Nanobody variants against the PpiC domain of SurA

A protein surface that mixes aromatic and aliphatic side chains with polar groups and exposed backbone poses a chemical problem: a binder has to cover the oily parts while making up for the hydrogen bonds to water that the polar parts give up. The target here, the PpiC domain of the chaperone SurA from Baumannia cicadellinicola subsp. Homalodisca coagulata, offers such a surface to a 124-residue nanobody. All structures and outcomes below are computed predictions, and experiments might show something different.

Target sequence: ITEVYARHILLRTSVKRNDNQARVQLLNIARKINIGDISFSIVAKQISEDIISSQQGGDLGWNALNAFTPTFRKLLLSLNKGQLSIPVRSSQGWHLIQLQN

Starting nanobody: EVQLLESGGGEVQPGGSLRLSCAASGFTFSDYSMSWYRQAPGKQREWVSYIETGGNHEYAESVKGRFTISRDNAKNTLYLQMSSLRAEDTAVYYCAKRRKGATVFLLFQSVDVWGQGTLVTVKP

Folding the sequences together gives this model.
């Protein structure tokens, strides 16, 4: 099993932020990151609602693929090194995910 | 004090069925995602399934289609219905409480409290 280095930004859904709002905000963030206008790490620290990883720029660290849920593992396997995912839904809200290595 | 007490383990023939229960106390059960893990002798503990507060659930590939996770919030009880059991399912099964706000993608870092475990033995 290969180890991967990944990071993510979480926007939770709530009465104040619906699915479409979260998804569109992450699309805009991804666009700006891809063209170099903003840093993934800085944005994650500012807006990610995953309390643990947000303080570390969204960093999940090195993990074996099997340490991730099946849904997230499948997504990571679909990404190239350095690639950002499209926004993806979980029970907590929407995520922008990047495979770094 | 948070407590998780598993029961329902035992010996079973290949192809058999068992239902595991986990009685939870010391926290508001309905507010937390819950999960099952297992550990075979000499092996690392592995994730089996989780169920979230809203009912969403996932299974490890090795048990998908054979195991069903469920919860009864009125009884503060988590269940694992196991069917079509195989020798490789032999393990100590652990109930686990997942911490609120933790990264949902990481199977072990999300665990707050472990149960004591219940042994399931599938005879060869």
């Amino acid at each position: 099993i290969t180890e991967v280095y990944a990071r993510h930004i979480l926007l939770r859904t709530s009465v104040k932020r619906n699915d479409n709002q979260a998804r569109v905000q992450l699309l805009n963030i991804a666009r700006k990151i891809n063209i170099g206008d903003i840093s993934f790490s800085i944005v994650a620290k500012q807006i990610s609602e995953d309390i643990i990883s947000s303080q570390q720029g969204g960093d999940l660290g090195w993990n074996a693929l099997n340490a991730f849920t099946p849904t997230f593992r499948k997504l990571l396997l679909s990404l190239n090194k350095g690639q950002l995912s499209i926004p993806v839904r979980s029970s907590q809200g929407w995520h922008l995910i990047q495979l770094q290595n | 004090e948070v407590q998780l007490l598993e029961s329902g383990g035992g010996e079973v023939q290949p192809g058999g069925s068992l239902r595991l229960s986990c009685a939870a106390s010391g926290f508001t059960f309905s507010d937390y995602s819950m999960s099952w893990y297992r550990q075979a002798p000499g092996k690392q503990r592995e994730w089996v399934s989780y169920i979230e507060t809203g009912g969403n659930h996932e299974y490890a590939e090795s048990v998908k289609g054979r195991f069903t996770i469920s919860r009864d919030n009125a009884k503060n009880t988590l269940y694992l219905q196991m069917s079509s059991l195989r020798a490789e399912d032999t393990a100590v099964y652990y109930c686990a409480k997942r911490r609120k706000g933790a990264t949902v993608f990481l199977l072990f870092q999300s665990v707050d409290v472990w149960g004591q475990g219940t042994l399931v033995t599938v005879k060869p």

Residues are numbered sequentially along each chain, without an antibody numbering scheme. Each mutant carries one substitution in the nanobody and is compared with the reference, meaning the best design so far.

Would swapping the starting reference for the F105A mutant give a better binder? No, the prediction is a lateral move. In the nanobody's CDR3 loop, F105 lies against target H8, F72, H95 and I97. Alanine keeps only the F72 contact and the backbone hydrogen bond with target T69. Nearby, binder G101 gains a bond to target R12, and binder T103 trades its bond to target D50 for packing against D50 and H8. These shifts may offset the missing ring.

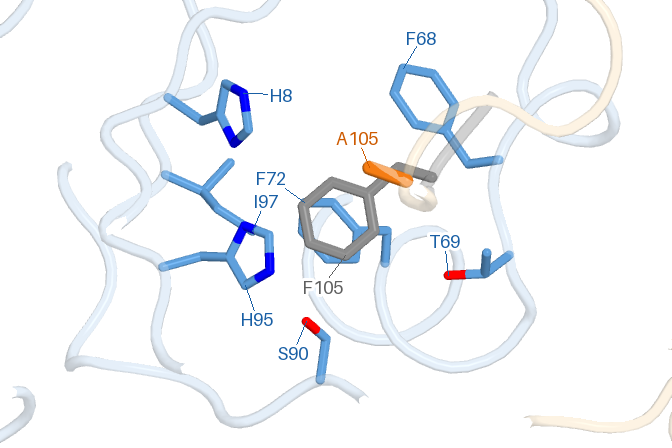
F105A, with the old side chain in gray, the new one in orange and target residues, including H8, F72, H95 and I97, in blue. In every panel, a dashed line is a polar contact in that particular model; only those that persist from model to model count as bonds in the text.

If Q109G goes into CDR3, is the complex more or less stable? Less stable, by prediction. Q109 only grazes target N63, yet the glycine mutant cannot be placed reliably on the target. So small a contact hardly explains the loss, and glycine's flexibility may be loosening the loop.

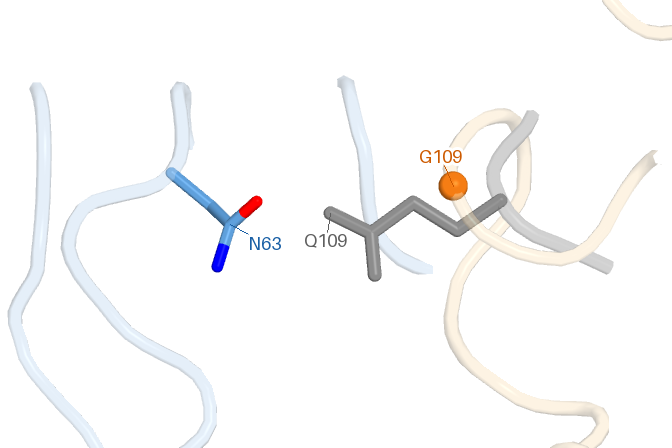
Q109G beside target N63.

Does Q109K make the nanobody stick better? Yes, predicted binding improves, and this mutant becomes the reference. Where glutamine scarcely reaches the target, lysine hydrogen-bonds to target N63 and the backbone of L60, probably helped by its length and terminal amino group. The loop also adjusts: binder G101 bonds to target R12, binder A102 meets target I52, and binder T103 touches target H8 while losing its bond to D50.

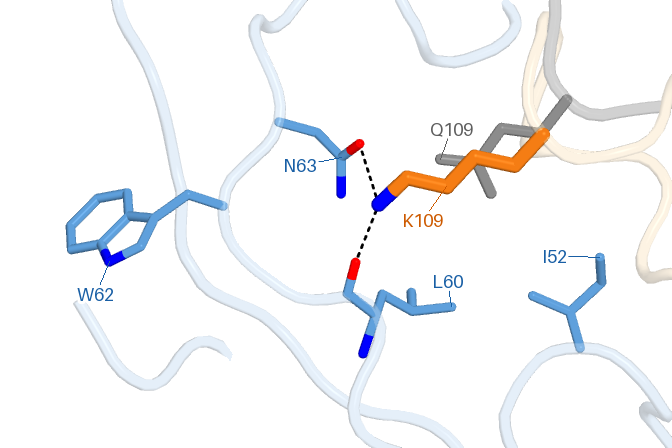
Q109K with target I52, L60, W62 and N63.

Can F105M be ordered without fear of losing binding? Yes, binding is expected to hold steady, though the reference stays as it is. Methionine keeps the ring's contacts with target H8, L60, F68, F72 and H95, retains the T69 backbone bond and adds I97, so a flexible nonpolar chain seems an adequate stand-in. Elsewhere, binder Y50 gains a bond to target S91 and binder E58 loses one to target T71.

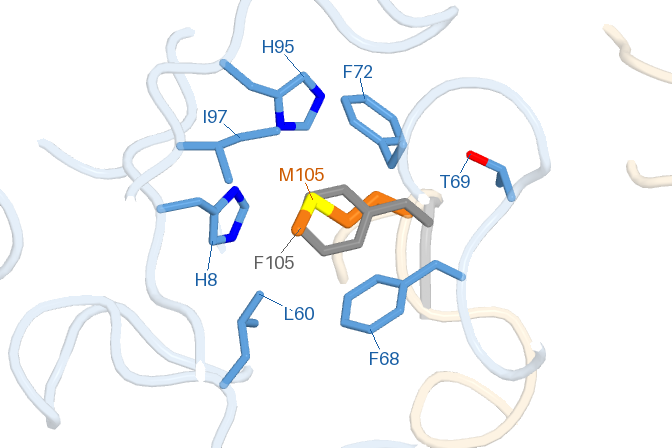
F105M among target H8, L60, F68, F72, H95 and I97.

Would dropping V104P from a panel mean missing a better binder? No, it is predicted to bind about the same. V104 in CDR3 rests on target Q92 and bonds to it through the backbone. Proline gives up that bond but touches target S90 and H95 as well as Q92. The wider packing may balance both this loss and the contacts that binder G101, A102 and T103 lose with target I51, I52 and H8.

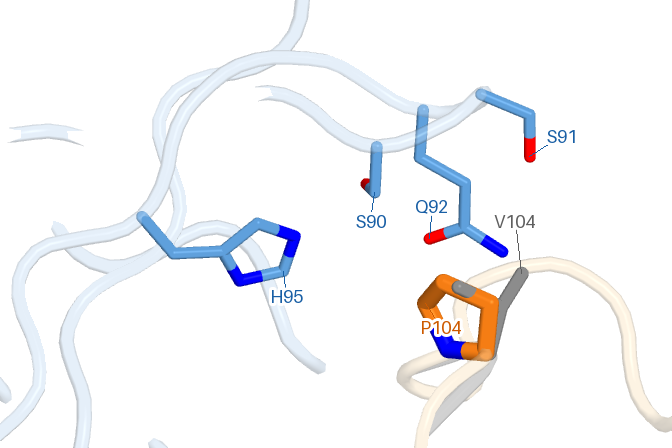
V104P near target S90, S91, Q92 and H95.

Is A102R positive, negative or null for affinity? Negative, the prediction says. A102 in CDR3 sits against target I52, and its backbone bonds to target Q92. With arginine, no dependable bound arrangement emerges. A long, charged side chain plausibly fits poorly where a methyl group meets a nonpolar neighbor.

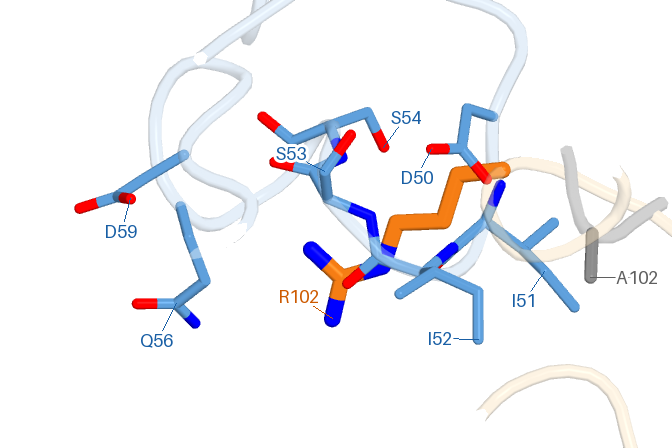
A102R laid onto the reference's pose, with target residues including D50, I51, I52 and D59.

Would replacing the reference with the F105I mutant be an improvement? Yes, a predicted improvement, and I105 is carried forward. Isoleucine keeps target H8, F72 and H95 and the T69 backbone bond, while letting go of L60 and F68. Binder T103 gains a bond to target Q92, and binder L106 reaches target N63. The compact, beta-branched side chain may help its neighbors settle, even though it touches less of the target itself.

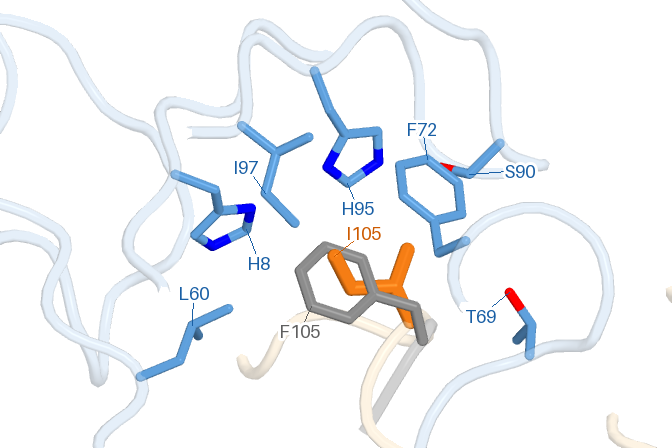
F105I with target H8, L60, T69, F72 and H95.

With I105L in the binder, does the complex gain or lose stability? It is computed to lose stability, so isoleucine stays. Leucine touches the same target residues, H8, F72 and H95, and keeps the T69 bond, so the contacts do not explain the difference. The two isomers branch at different carbons, which may affect fit or loop shape.

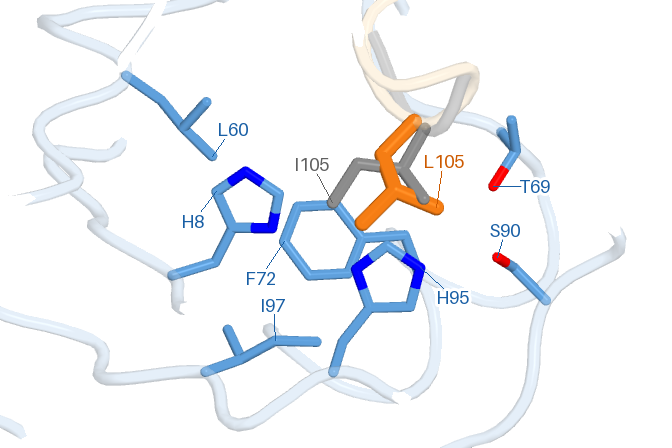
I105L with target H8, T69, F72 and H95.

Does R99Q tighten the nanobody's hold on the target? No, predicted binding stays roughly where it is, and R99 remains. Either side chain at this CDR3 position merely brushes target I52, and the only addition is a contact between binder E52 and target Q92. The positive charge appears to matter little here.

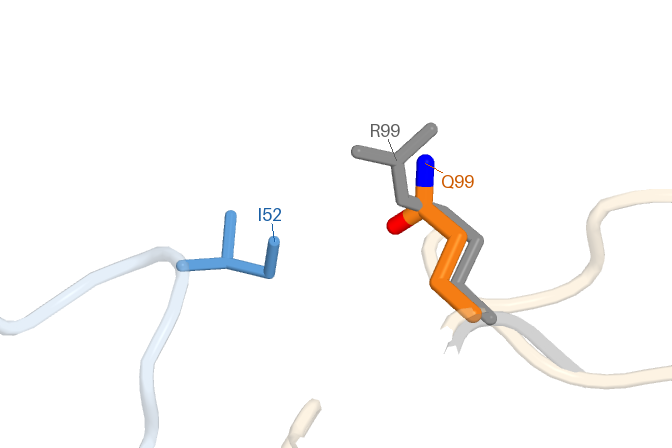
R99Q beside target I52.

Is T103S safe to order, as far as binding goes? Yes, modelled binding holds level, leaving the reference unchanged. Serine loses threonine's contact with target H8 but keeps the packing and backbone bond to target D50 and the hydrogen bond to Q92. This suggests that threonine's extra methyl group is dispensable.

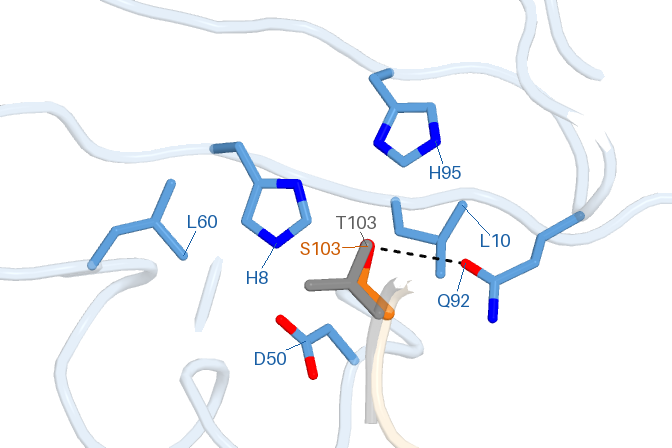
T103S with target H8, D50, Q92 and H95.

If V104I is left off the panel, is a better binder lost? No, its predicted binding matches that of the reference. Like valine, isoleucine leans on target Q92 and bonds to it through the backbone. The added carbon finds no new partner.

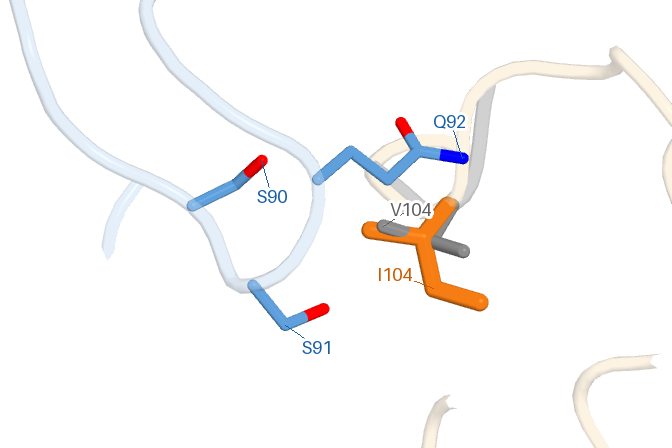
V104I near target S90, S91 and Q92.

How does L107E rate for affinity: positive, negative or null? Strongly negative, by prediction. L107 in CDR3 lies across target A67, F68 and T69 and shares a backbone hydrogen bond with A67. The glutamate mutant has no trustworthy modelled position. The likely cause is a carboxylate, which is costly to strip of water, taking the place of nonpolar packing.

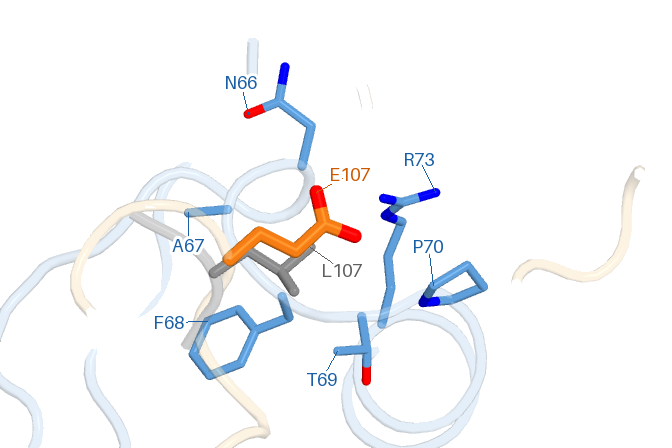
L107E with target residues including A67, F68, T69 and P70.

Would trading the reference for the Y50H mutant improve the design? Yes, it is predicted to bind better and becomes the reference. In CDR2, Y50 makes only glancing contact with target S91, whereas histidine forms a hydrogen bond to it. The smaller ring probably puts a nitrogen at a convenient distance from this serine.

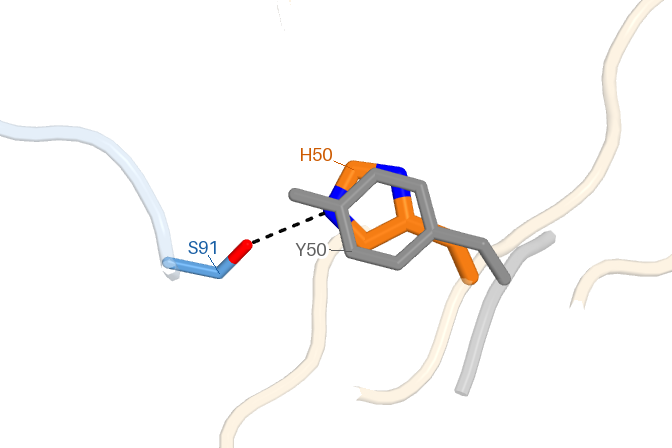
Y50H beside target S91.

Would L106Q leave the complex more or less stable? Far less stable, according to the computation. L106 in CDR3 nestles among target L60, N63, A67 and F68, a largely nonpolar patch. With glutamine the binding geometry becomes uncertain, and a polar amide is presumably a poor match for these surroundings.

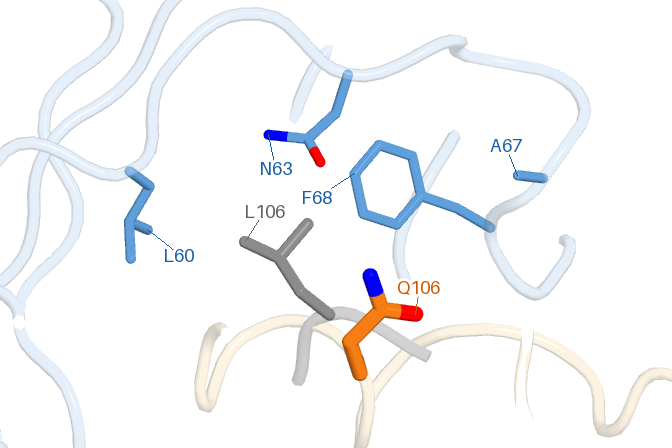
L106Q among target L60, N63, A67 and F68.

Does L106W make the binder stick better? No, predicted binding is much worse. Tryptophan keeps target L60 and F68 and reaches I52, but loses N63 and A67, while binder K109 loses its bond to the backbone of target L60. Taken with the glutamine result, this suggests that the patch needs a suitable size and shape as well as nonpolar character.

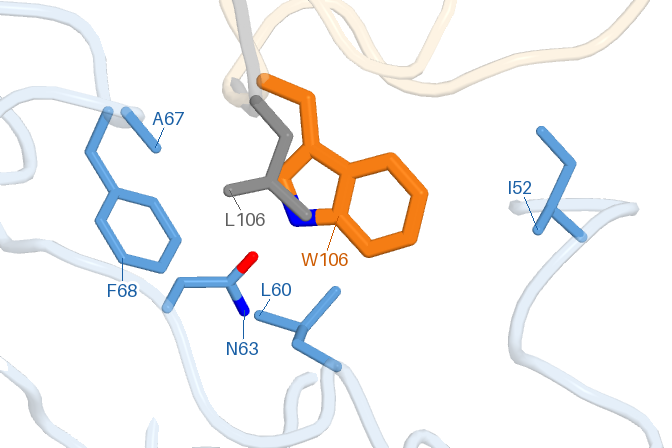
L106W with target I52, L60, N63, A67 and F68.

Can V104S be ordered without putting binding at risk? Yes, binding is expected to improve, and the substitution is kept. Serine preserves valine's packing and backbone bond to target Q92 and adds a further hydrogen bond to that residue. Binder E58 also gains a bond to target S91. The hydroxyl seems to offer this polar loop something that valine, isoleucine and proline cannot.

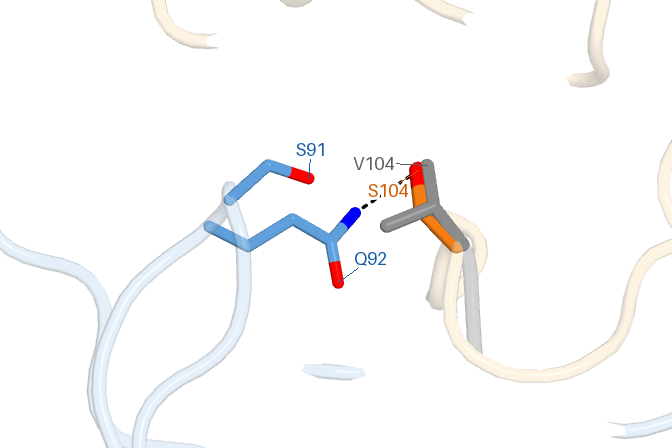
V104S near target S91 and Q92.

The best design of the series combines Y50H, V104S, F105I and Q109K. It is predicted to bind far better than the starting nanobody, and its interface is modelled with confidence.

Final nanobody: EVQLLESGGGEVQPGGSLRLSCAASGFTFSDYSMSWYRQAPGKQREWVSHIETGGNHEYAESVKGRFTISRDNAKNTLYLQMSSLRAEDTAVYYCAKRRKGATSILLFKSVDVWGQGTLVTVKP

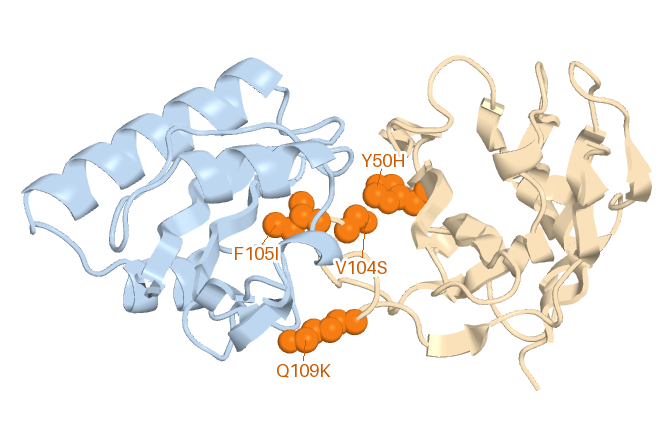
The whole final complex, with the target in pale blue, the binder in pale orange and the side chains that differ from the start as orange spheres.

For this target, the predictions favor a CDR3 with a run of medium-sized aliphatic side chains. Binder I105 meets target H8, F72 and H95, while binder L106 and L107 cover the patch around target L60, A67 and F68, and backbone bonds to target T69 and A67 hold the stretch in register. Position 105 tolerates several side chains but does best with isoleucine among those tried. Positions 99 and 103 accept the modest changes tested.

Around that core, the predictions favor side chains that can reach a hydrogen-bond partner: histidine at binder position 50 for target S91, serine at 104 for target Q92, and lysine at 109 for target N63 and the L60 backbone. They argue against arginine at 102 and glycine at 109, and most strongly against a polar amide or bulky ring at 106 and a negative charge at 107.